User: A lone phenylalanine sits among the aliphatic and polar side chains of this site on a TerB family tellurite resistance protein from Gammaproteobacteria. The binder is a 68-residue miniprotein with two helices.

Target: MLSKWLSRLNAHPDQDPAHQGDVSLATALLLHEVAVADTAQDAVETDQVLQEISDAFGLSAEQAATLKRQSAVEAERTVSLHGVVEALNASLDAEGKRHLCARLWRVAFADGHLDPQEEGLIRKLADLLFIPHPVFVQEKLKAEAARVPGPSGA

Starting binder: MRREELIDIVVRFVADLLKAFRRFKRRLKRAGKSGDPESIEEAMRIFFREARRAFRDLERALRRFLRS

A model of the two together, with the target as the first chain:
């Protein structure tokens, strides 16, 4: 599954335009997110992220549609991440999940700012762990405040 | 104690993946300015290598954790 995906990336791009090579990398990143989620609602969010990346790389509508379809095909082959999520759900109580969420937000804000694609990764994991949305937002705000010290508060 | 160790493993994985993605975006921005297709392909190759390593490290750490 991952090795098959890597084989496509290591192949010469003589069969693909250079644009498809760039999008394959972005699609591969999103495959990890899709494989962890595996729901219709998460599929809609994933399509939106794939569309944003396709726009950034100037892909045609046909190329973007092909990559979305290929992303879904590759997502069906990621079993090990599903097992990780199940193990976390079995091993962590609500406080443990809140603590994990807090730690993830602190890591995400380590260099000062977080863009929407990076936040989407943390939200997807929180959803899979059944972290309530108020907890998700509350821990985000705490980490954001702790990361950007206020000059006037010094 | 074992809960904190499990949390540390997952946090490390996400941190490594975020760093790899941030480096990829910076390399891609520079490559876009140059217009050199080889620079774009190189940025992608590096990102996949870093992401694959992060996933392998997660898998290895979780196997050790589950056996202990």
């Amino acid at each position: 599954m991952l090795s098959k995906w890597l084989s496509r990336l290591n192949a010469h791009p003589d069969q693909d335009p250079a644009h498809q090579g760039d999008v394959s990398l972005a699609t591969a990143l999103l495959l990890h997110e899709v494989a962890v989620a595996d729901t219709a609602q998460d599929a809609v969010e994933t399509d939106q992220v794939l569309q944003e990346i396709s726009d950034a790389f100037g892909l045609s509508a046909e190329q973007a549609a092909t990559l979305k379809r290929q992303s879904a095909v590759e997502a069906e082959r990621t079993v090990s991440l599903h097992g990780v999520v199940e193990a976390l759900n079995a091993s962590l109580d609500a406080e443990g999940k809140r603590h994990l969420c807090a730690r993830l937000w602190r890591v995400a804000f380590a260099d000062g700012h977080l863009d929407p694609q990076e936040e989407g990764l943390i939200r997807k994991l929180a959803d899979l762990l059944f972290i309530p949305h108020p907890v998700f937002v509350q821990e985000k705000l705490k980490a954001e405040a702790a990361r950007v010290p206020g000059p006037s508060g010094a | 104690m074992r809960r904190e160790e499990l949390i540390d493993i997952v946090v490390r994985f996400v941190a490594d993946l975020l760093k790899a993605f941030r480096r990829f975006k910076r390399r891609l921005k520079r490559a876009g300015k140059s217009g050199d297709p080889e620079s774009i392909e190189e940025a992608m190759r590096i990102f996949f290598r870093e992401a694959r390593r992060a996933f392998r490290d997660l898998e290895r750490a979780l196997r050790r954790f589950l056996r202990s």

How are changes to the binder judged?

Reply: Each variant is built on the current lead, the best design so far, and compared with it. All structures and binding outcomes are computed, and none is measured.

User: What does V11I/F48Y do?

Reply: It ranks about level with the starting design, which remains the lead. In the binder's first helix, I11 keeps valine's contact with target R103 and reaches L100 and L104. In the second, F48 lies against target L9, L25 and A28, whereas Y48, in a shifted pose, meets H32, E33 and E74 and hydrogen-bonds to S71. These new contacts bring no net advantage.

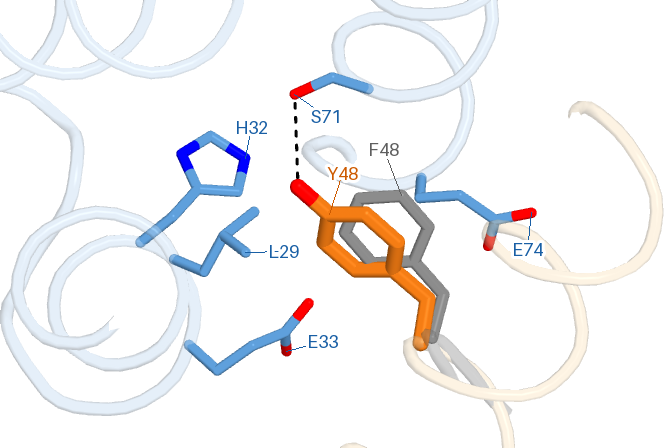
F48Y near target H32, E33, S71 and E74, with the old binder overlaid on the new pose, the old side chain gray, the new one orange and target residues blue. These views use one predicted model apiece and draw its polar contacts as dashes; the description keeps to bonds found in a majority of the models.

User: And F55Q?

Reply: This is predicted to improve binding and becomes the current lead. The pose shifts, and glutamine in the second helix keeps phenylalanine's contact with target L81 while hydrogen-bonding to the backbone of V79. An amide plausibly suits this target loop because it can pair with backbone groups, as a phenyl ring cannot.

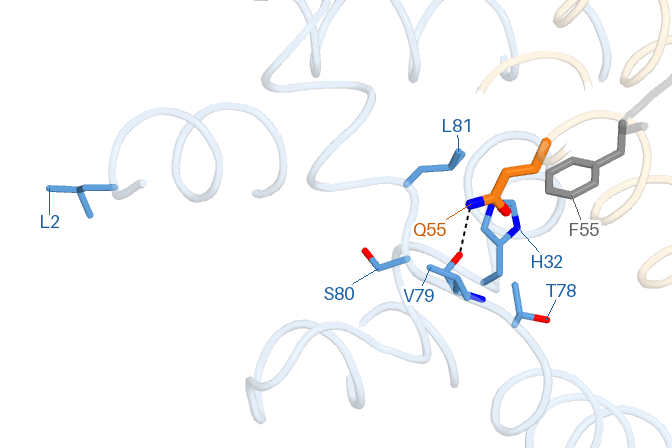
F55Q beside target T78, V79, S80 and L81.

User: What about L17W/K25M/R45K/F47I?

Reply: It ranks far lower. Binder M25 still touches target F57 but loses lysine's salt bridges to D115 and E118. Binder position 17 trades target L30 for L31 and L121, while the new K45 and I47 only graze the surface. The lost charge pairing is a likely contributor, though the four changes cannot be separated.

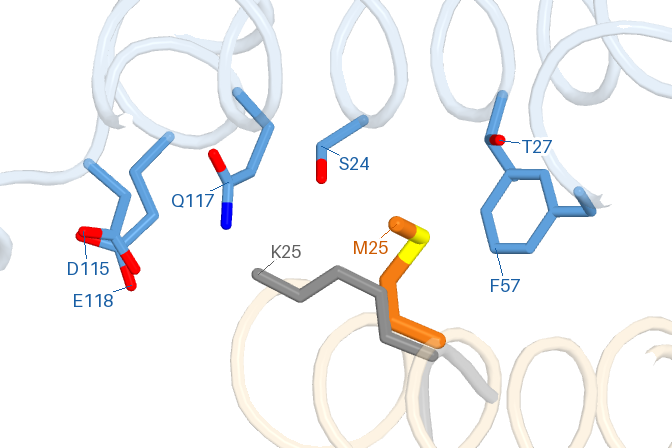
K25M with target F57, D115, Q117 and E118.

User: How does R3Q/L18F fare?

Reply: It ranks higher, and both changes carry forward. Midway along the first helix, L18 touches target E118 and L121; F18 keeps those and adds V107, A108 and I122. Binder position 3 exchanges a salt bridge with target D93 for packing against L92. The ring may fill a largely hydrophobic pocket more completely, but neither change is tested alone.

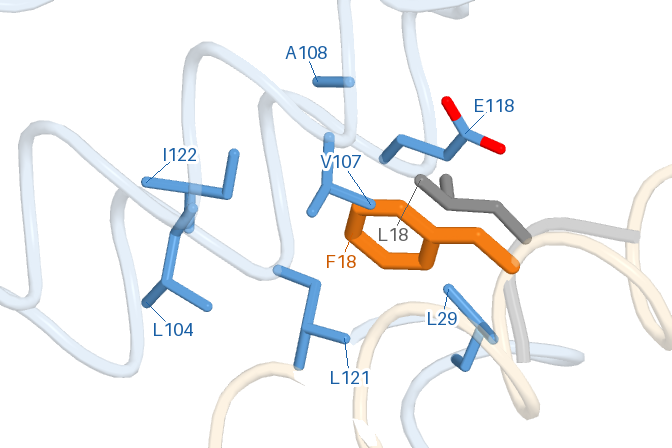
L18F among target V107, A108, E118, L121 and I122.

User: What happens with F48L?

Reply: Predicted affinity is essentially unchanged, so the lead keeps F48. Its ring rests on target E74, whereas leucine finds no lasting partner. The pose shifts and hydrogen bonds to target Q117 and Q63 disappear, suggesting that neither they nor the ring are essential.

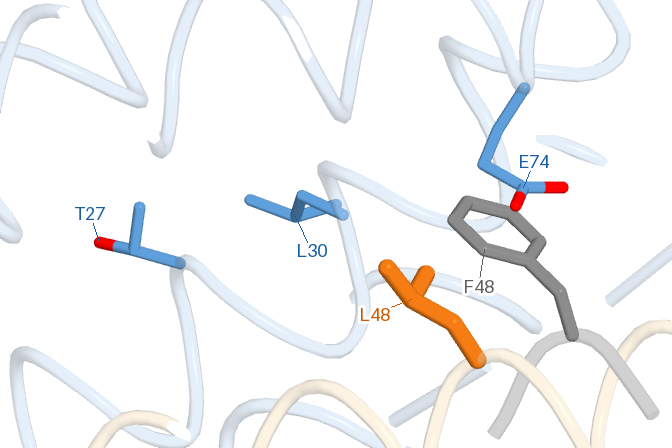
F48L with target T27, L30 and E74.

User: And K25D?

Reply: This is predicted to impair binding. Lysine in the first helix packs against target F57, forms a salt bridge with D115 and hydrogen-bonds to Q117. Aspartate holds none of these, and the shifted binder also loses contacts with target E62 and Q63. A short, negative side chain probably cannot replace a long, positive one beside this acidic patch.

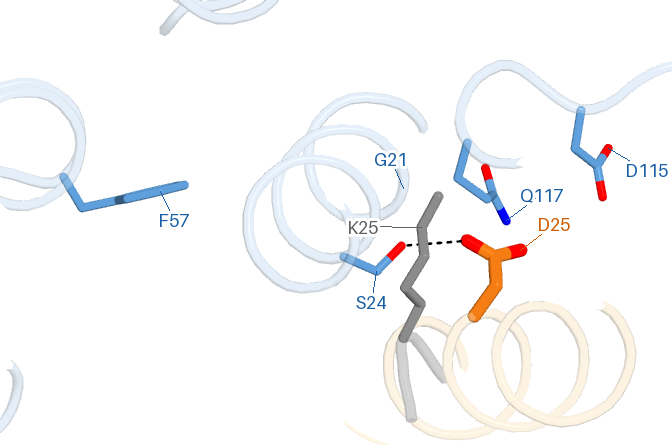
K25D near target F57, D115 and Q117.

User: What comes of F18W/S34D/I40V/F48V?

Reply: It is a predicted loss. Binder W18 retains phenylalanine's partners and adds target L104, while D34, in the binder's loop, hydrogen-bonds to target Q63. Binder V48 still meets target E74, but the shorter V40 gives up target L59. Elsewhere, binder A15 and M44 lose their contacts with target V107 and L67, respectively. The lost packing may outweigh the additions, with no single change clearly responsible.

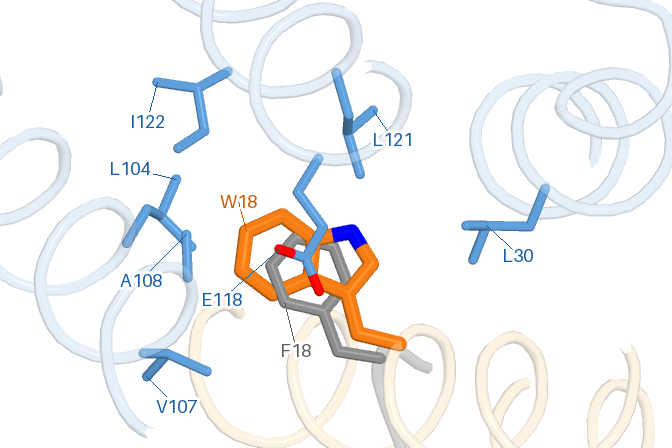
F18W among target L104, V107, A108, E118, L121 and I122.

User: How about E4A/V11E?

Reply: Predicted affinity decreases. Near the start of the first helix, E4 hydrogen-bonds to target H99 and pairs with R103, and alanine does neither. Binder E11 forms its own salt bridge to target R103, where valine simply packs, and also touches V107. Moving the acid evidently fails to compensate, perhaps because it puts a charge beside hydrophobic surface.

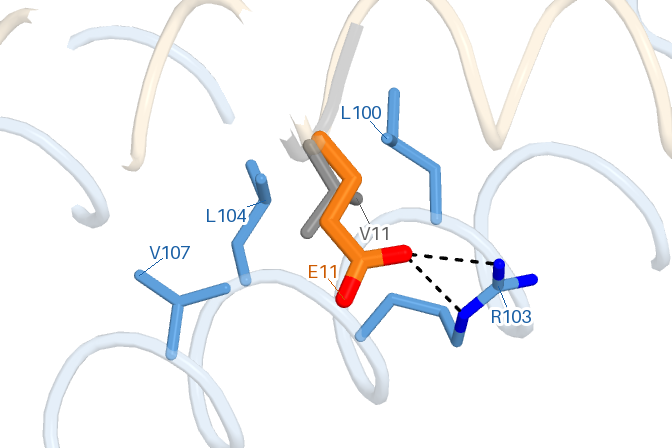
V11E beside target L100, R103, L104 and V107.

User: What does A31L/G32K/P37F/E41L do?

Reply: It ranks better and becomes the current lead, with a shifted pose. Early in the second helix, F37 exchanges proline's contact with target E62 for L59, Q63 and T66. Binder L41 packs against target L67 and Q70, where glutamate hardly reaches the surface. At the end of the first helix, K32 settles against target F57, while binder position 31 loses its backbone hydrogen bond to target Q63. Broader nonpolar packing is a reasonable explanation, but the credit belongs to the group.

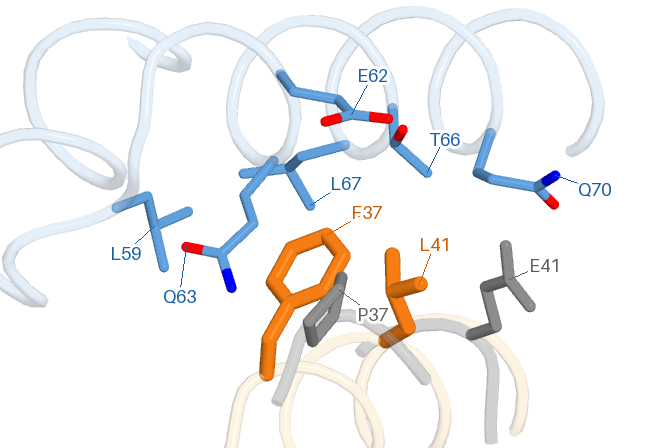
P37F and E41L with target L59, E62, Q63, T66, L67 and Q70.

User: And F21W/L58Y?

Reply: The ranking hardly moves, and neither change is kept. Binder F21 touches target Q117; tryptophan adds E118 and a hydrogen bond to D115. In the second helix, Y58 rests against target V84, which leucine only brushes. The contacts do not explain why no gain follows.

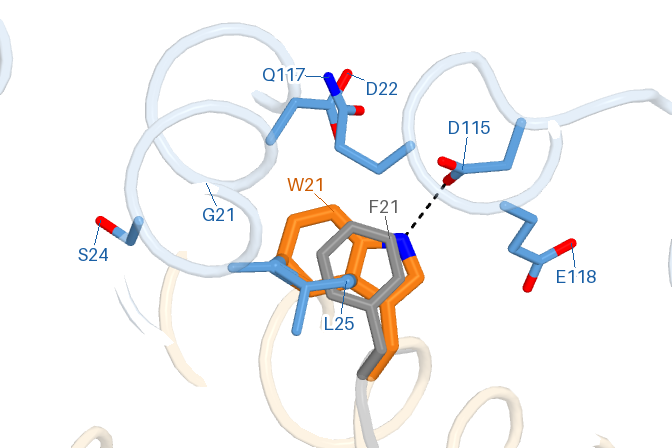
F21W near target D115, Q117 and E118.

User: What about F18N/K29N/F37N/R45Y?

Reply: This is a large predicted loss. The binder cannot be placed reliably, so its new contacts are unknown. In the lead, K29 and R45 have little contact with the target, while F18 and F37 pack into separate patches. Replacing both rings with small polar amides is the likelier cause.

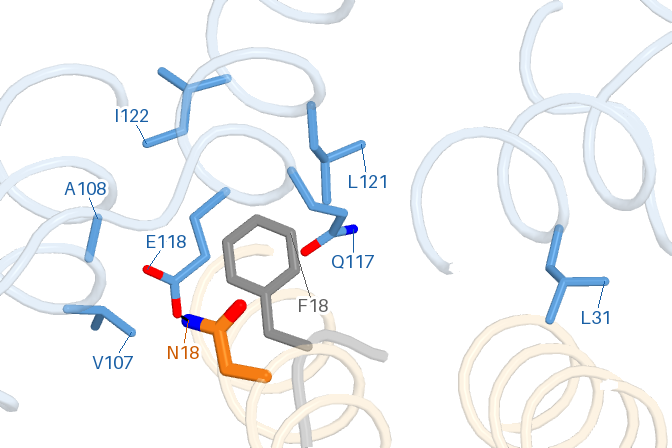
F18N with target V107, A108, E118, L121 and I122.

User: How does F21W do alone?

Reply: It ranks about the same as the current lead, which stands. The indole again keeps target Q117, reaches E118 and hydrogen-bonds to D115, this time also touching V49. That bond may only repay the cost of taking polar groups out of water.

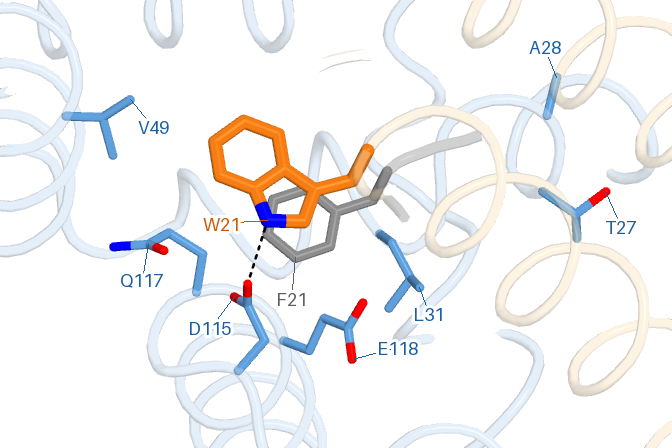
F21W beside target V49, D115, Q117 and E118.

User: And F13M?

Reply: Predicted binding holds steady, and F13 stays. Both side chains reach from the first helix to target L81, so a flexible hydrophobic residue appears able to stand in for the ring.

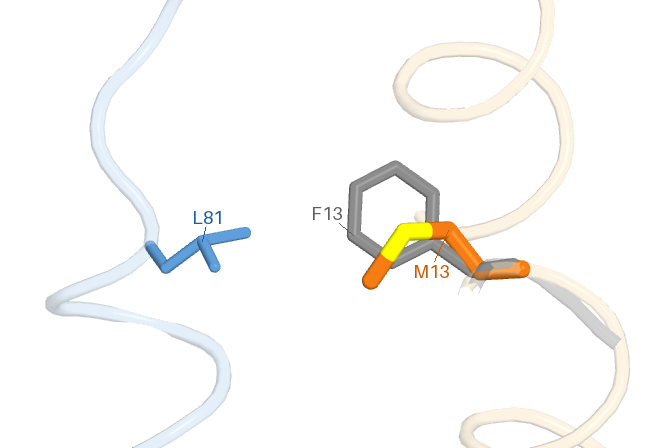
F13M next to target L81.

User: What happens with F21W/F47Y?

Reply: There is no clear predicted gain or loss, and the lead is unchanged. Binder W21 keeps target Q117 and again bonds to D115, now also meeting target L31 and H32. Position 47, in the binder's second helix, only skims the target with either ring, which may leave the added hydroxyl little to do.

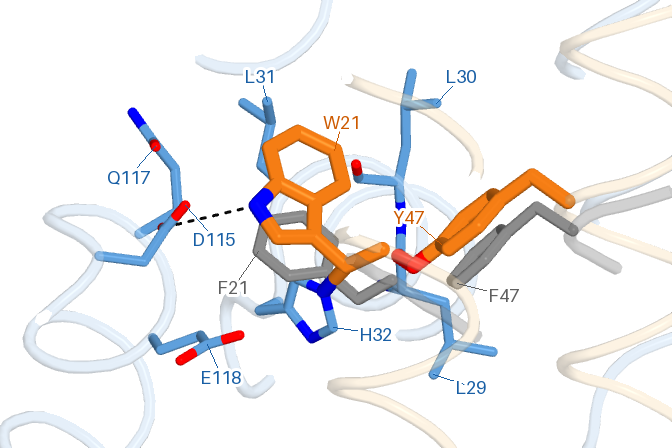
F21W and F47Y with target L29, L31, H32, D115 and Q117.

User: How does F13D/F18Y/F24K/L41Y fare?

Reply: It ranks far worse, and its pose is too uncertain to read. In the lead, F13 covers target L81, F18 occupies the pocket around target L121, and L41 meets target L67 and Q70; binder F24 has no stable partner. A charge facing leucine or a hydroxyl in that pocket could be costly, as could disturbing the binder's own fold, but the cause is unresolved.

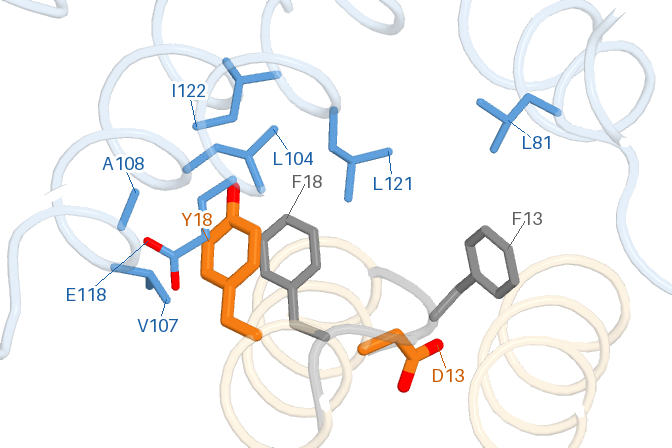
F18Y and F13D with target L81, V107, A108, L121 and I122.

User: And L58M?

Reply: It ranks on a par with the current lead and is not adopted. Methionine makes fuller contact with target V84 than leucine does. As with tyrosine at this binder position, the extra reach seems to count for little.

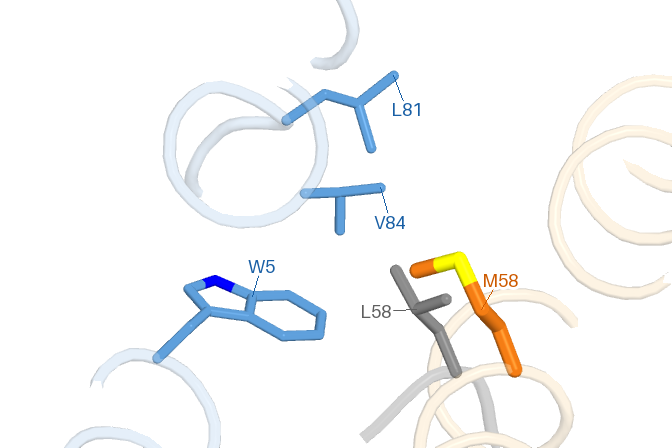
L58M near target W5, L81 and V84.

User: What does F24H do?

Reply: Predicted affinity stays about the same, so the lead keeps F24. Histidine touches target T27, whereas phenylalanine has no consistent contact. This spot in the first helix seems peripheral enough to accept a more polar ring.

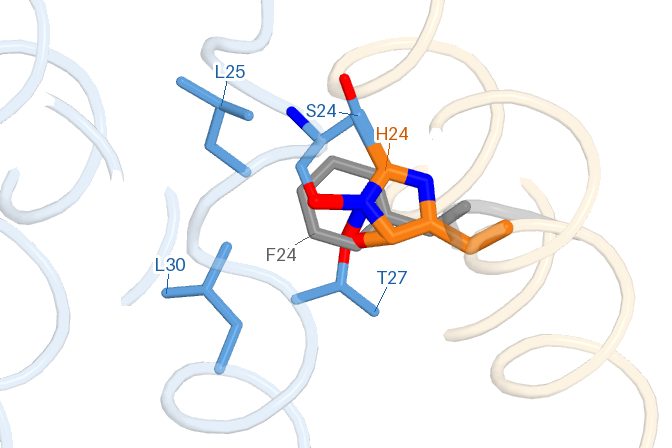
F24H beside target S24, L25, T27 and L30.

User: What about Q3W/F37H/A51W/R52W?

Reply: Predicted affinity decreases sharply. Binder W3 keeps target L92 and adds G96, but H37 trades packing against target L59, Q63 and T66 for a hydrogen bond to the backbone of F57. Binder W52 loses arginine's salt bridge to target E74 and meets L29 instead. Binder W51 reaches target L29 and E33, where alanine has no steady partner. The pose shifts, and binder F13 leaves target L81. The added bulk may push the second helix out of place, though no change is isolated.

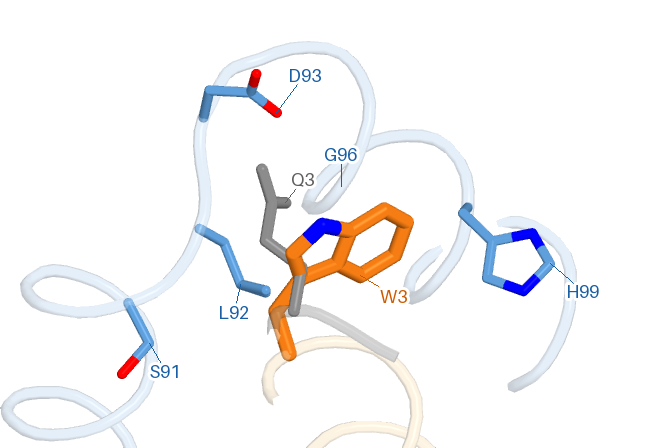
Q3W with target S91, L92, D93, G96 and H99.

User: Which design ranks best overall?

Reply: The one carrying R3Q/L18F/A31L/G32K/P37F/E41L/F55Q. It ranks far above the start, and its interface is predicted with confidence.

Final binder: MRQEELIDIVVRFVADLFKAFRRFKRRLKRLKKSGDFESILEAMRIFFREARRAQRDLERALRRFLRS

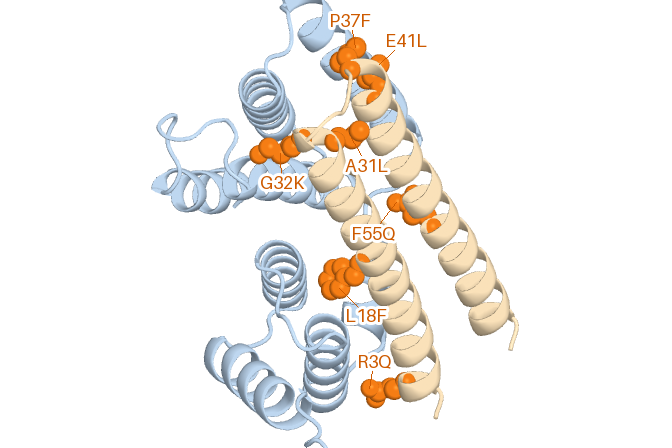
The whole final complex, with the target pale blue, the binder pale orange and side chains that differ from the start as orange spheres.

User: What does this target want from a binder?

Reply: The predictions favor a hydrophobic first-helix face bordered by complementary charges. Binder L6, I7, V10 and V14 cover target L88, L92, L100 and L104, and binder F18 sits among target V107, A108, L121 and I122. Binder position 13 accepts phenylalanine or methionine against target L81. Acids at binder positions 4 and 8 pair with target R103, while binder R22 and K25 pair with target E118 and D115.

On the second helix, they favor F37 and L41 against the target stretch from L59 to Q70, although these, like F18, arrive with other changes. Glutamine at binder position 55, beside the target loop at T78 and V79, is the one predicted gain shown in isolation.

They disfavor an acid at binder position 25, moving the acid from 4 to 11, and combinations that put polar residues at 13, 18 or 37 or crowd 51 and 52 with tryptophan. Extra contacts from binder positions 21, 24 and 58 are tolerated but bring no predicted benefit.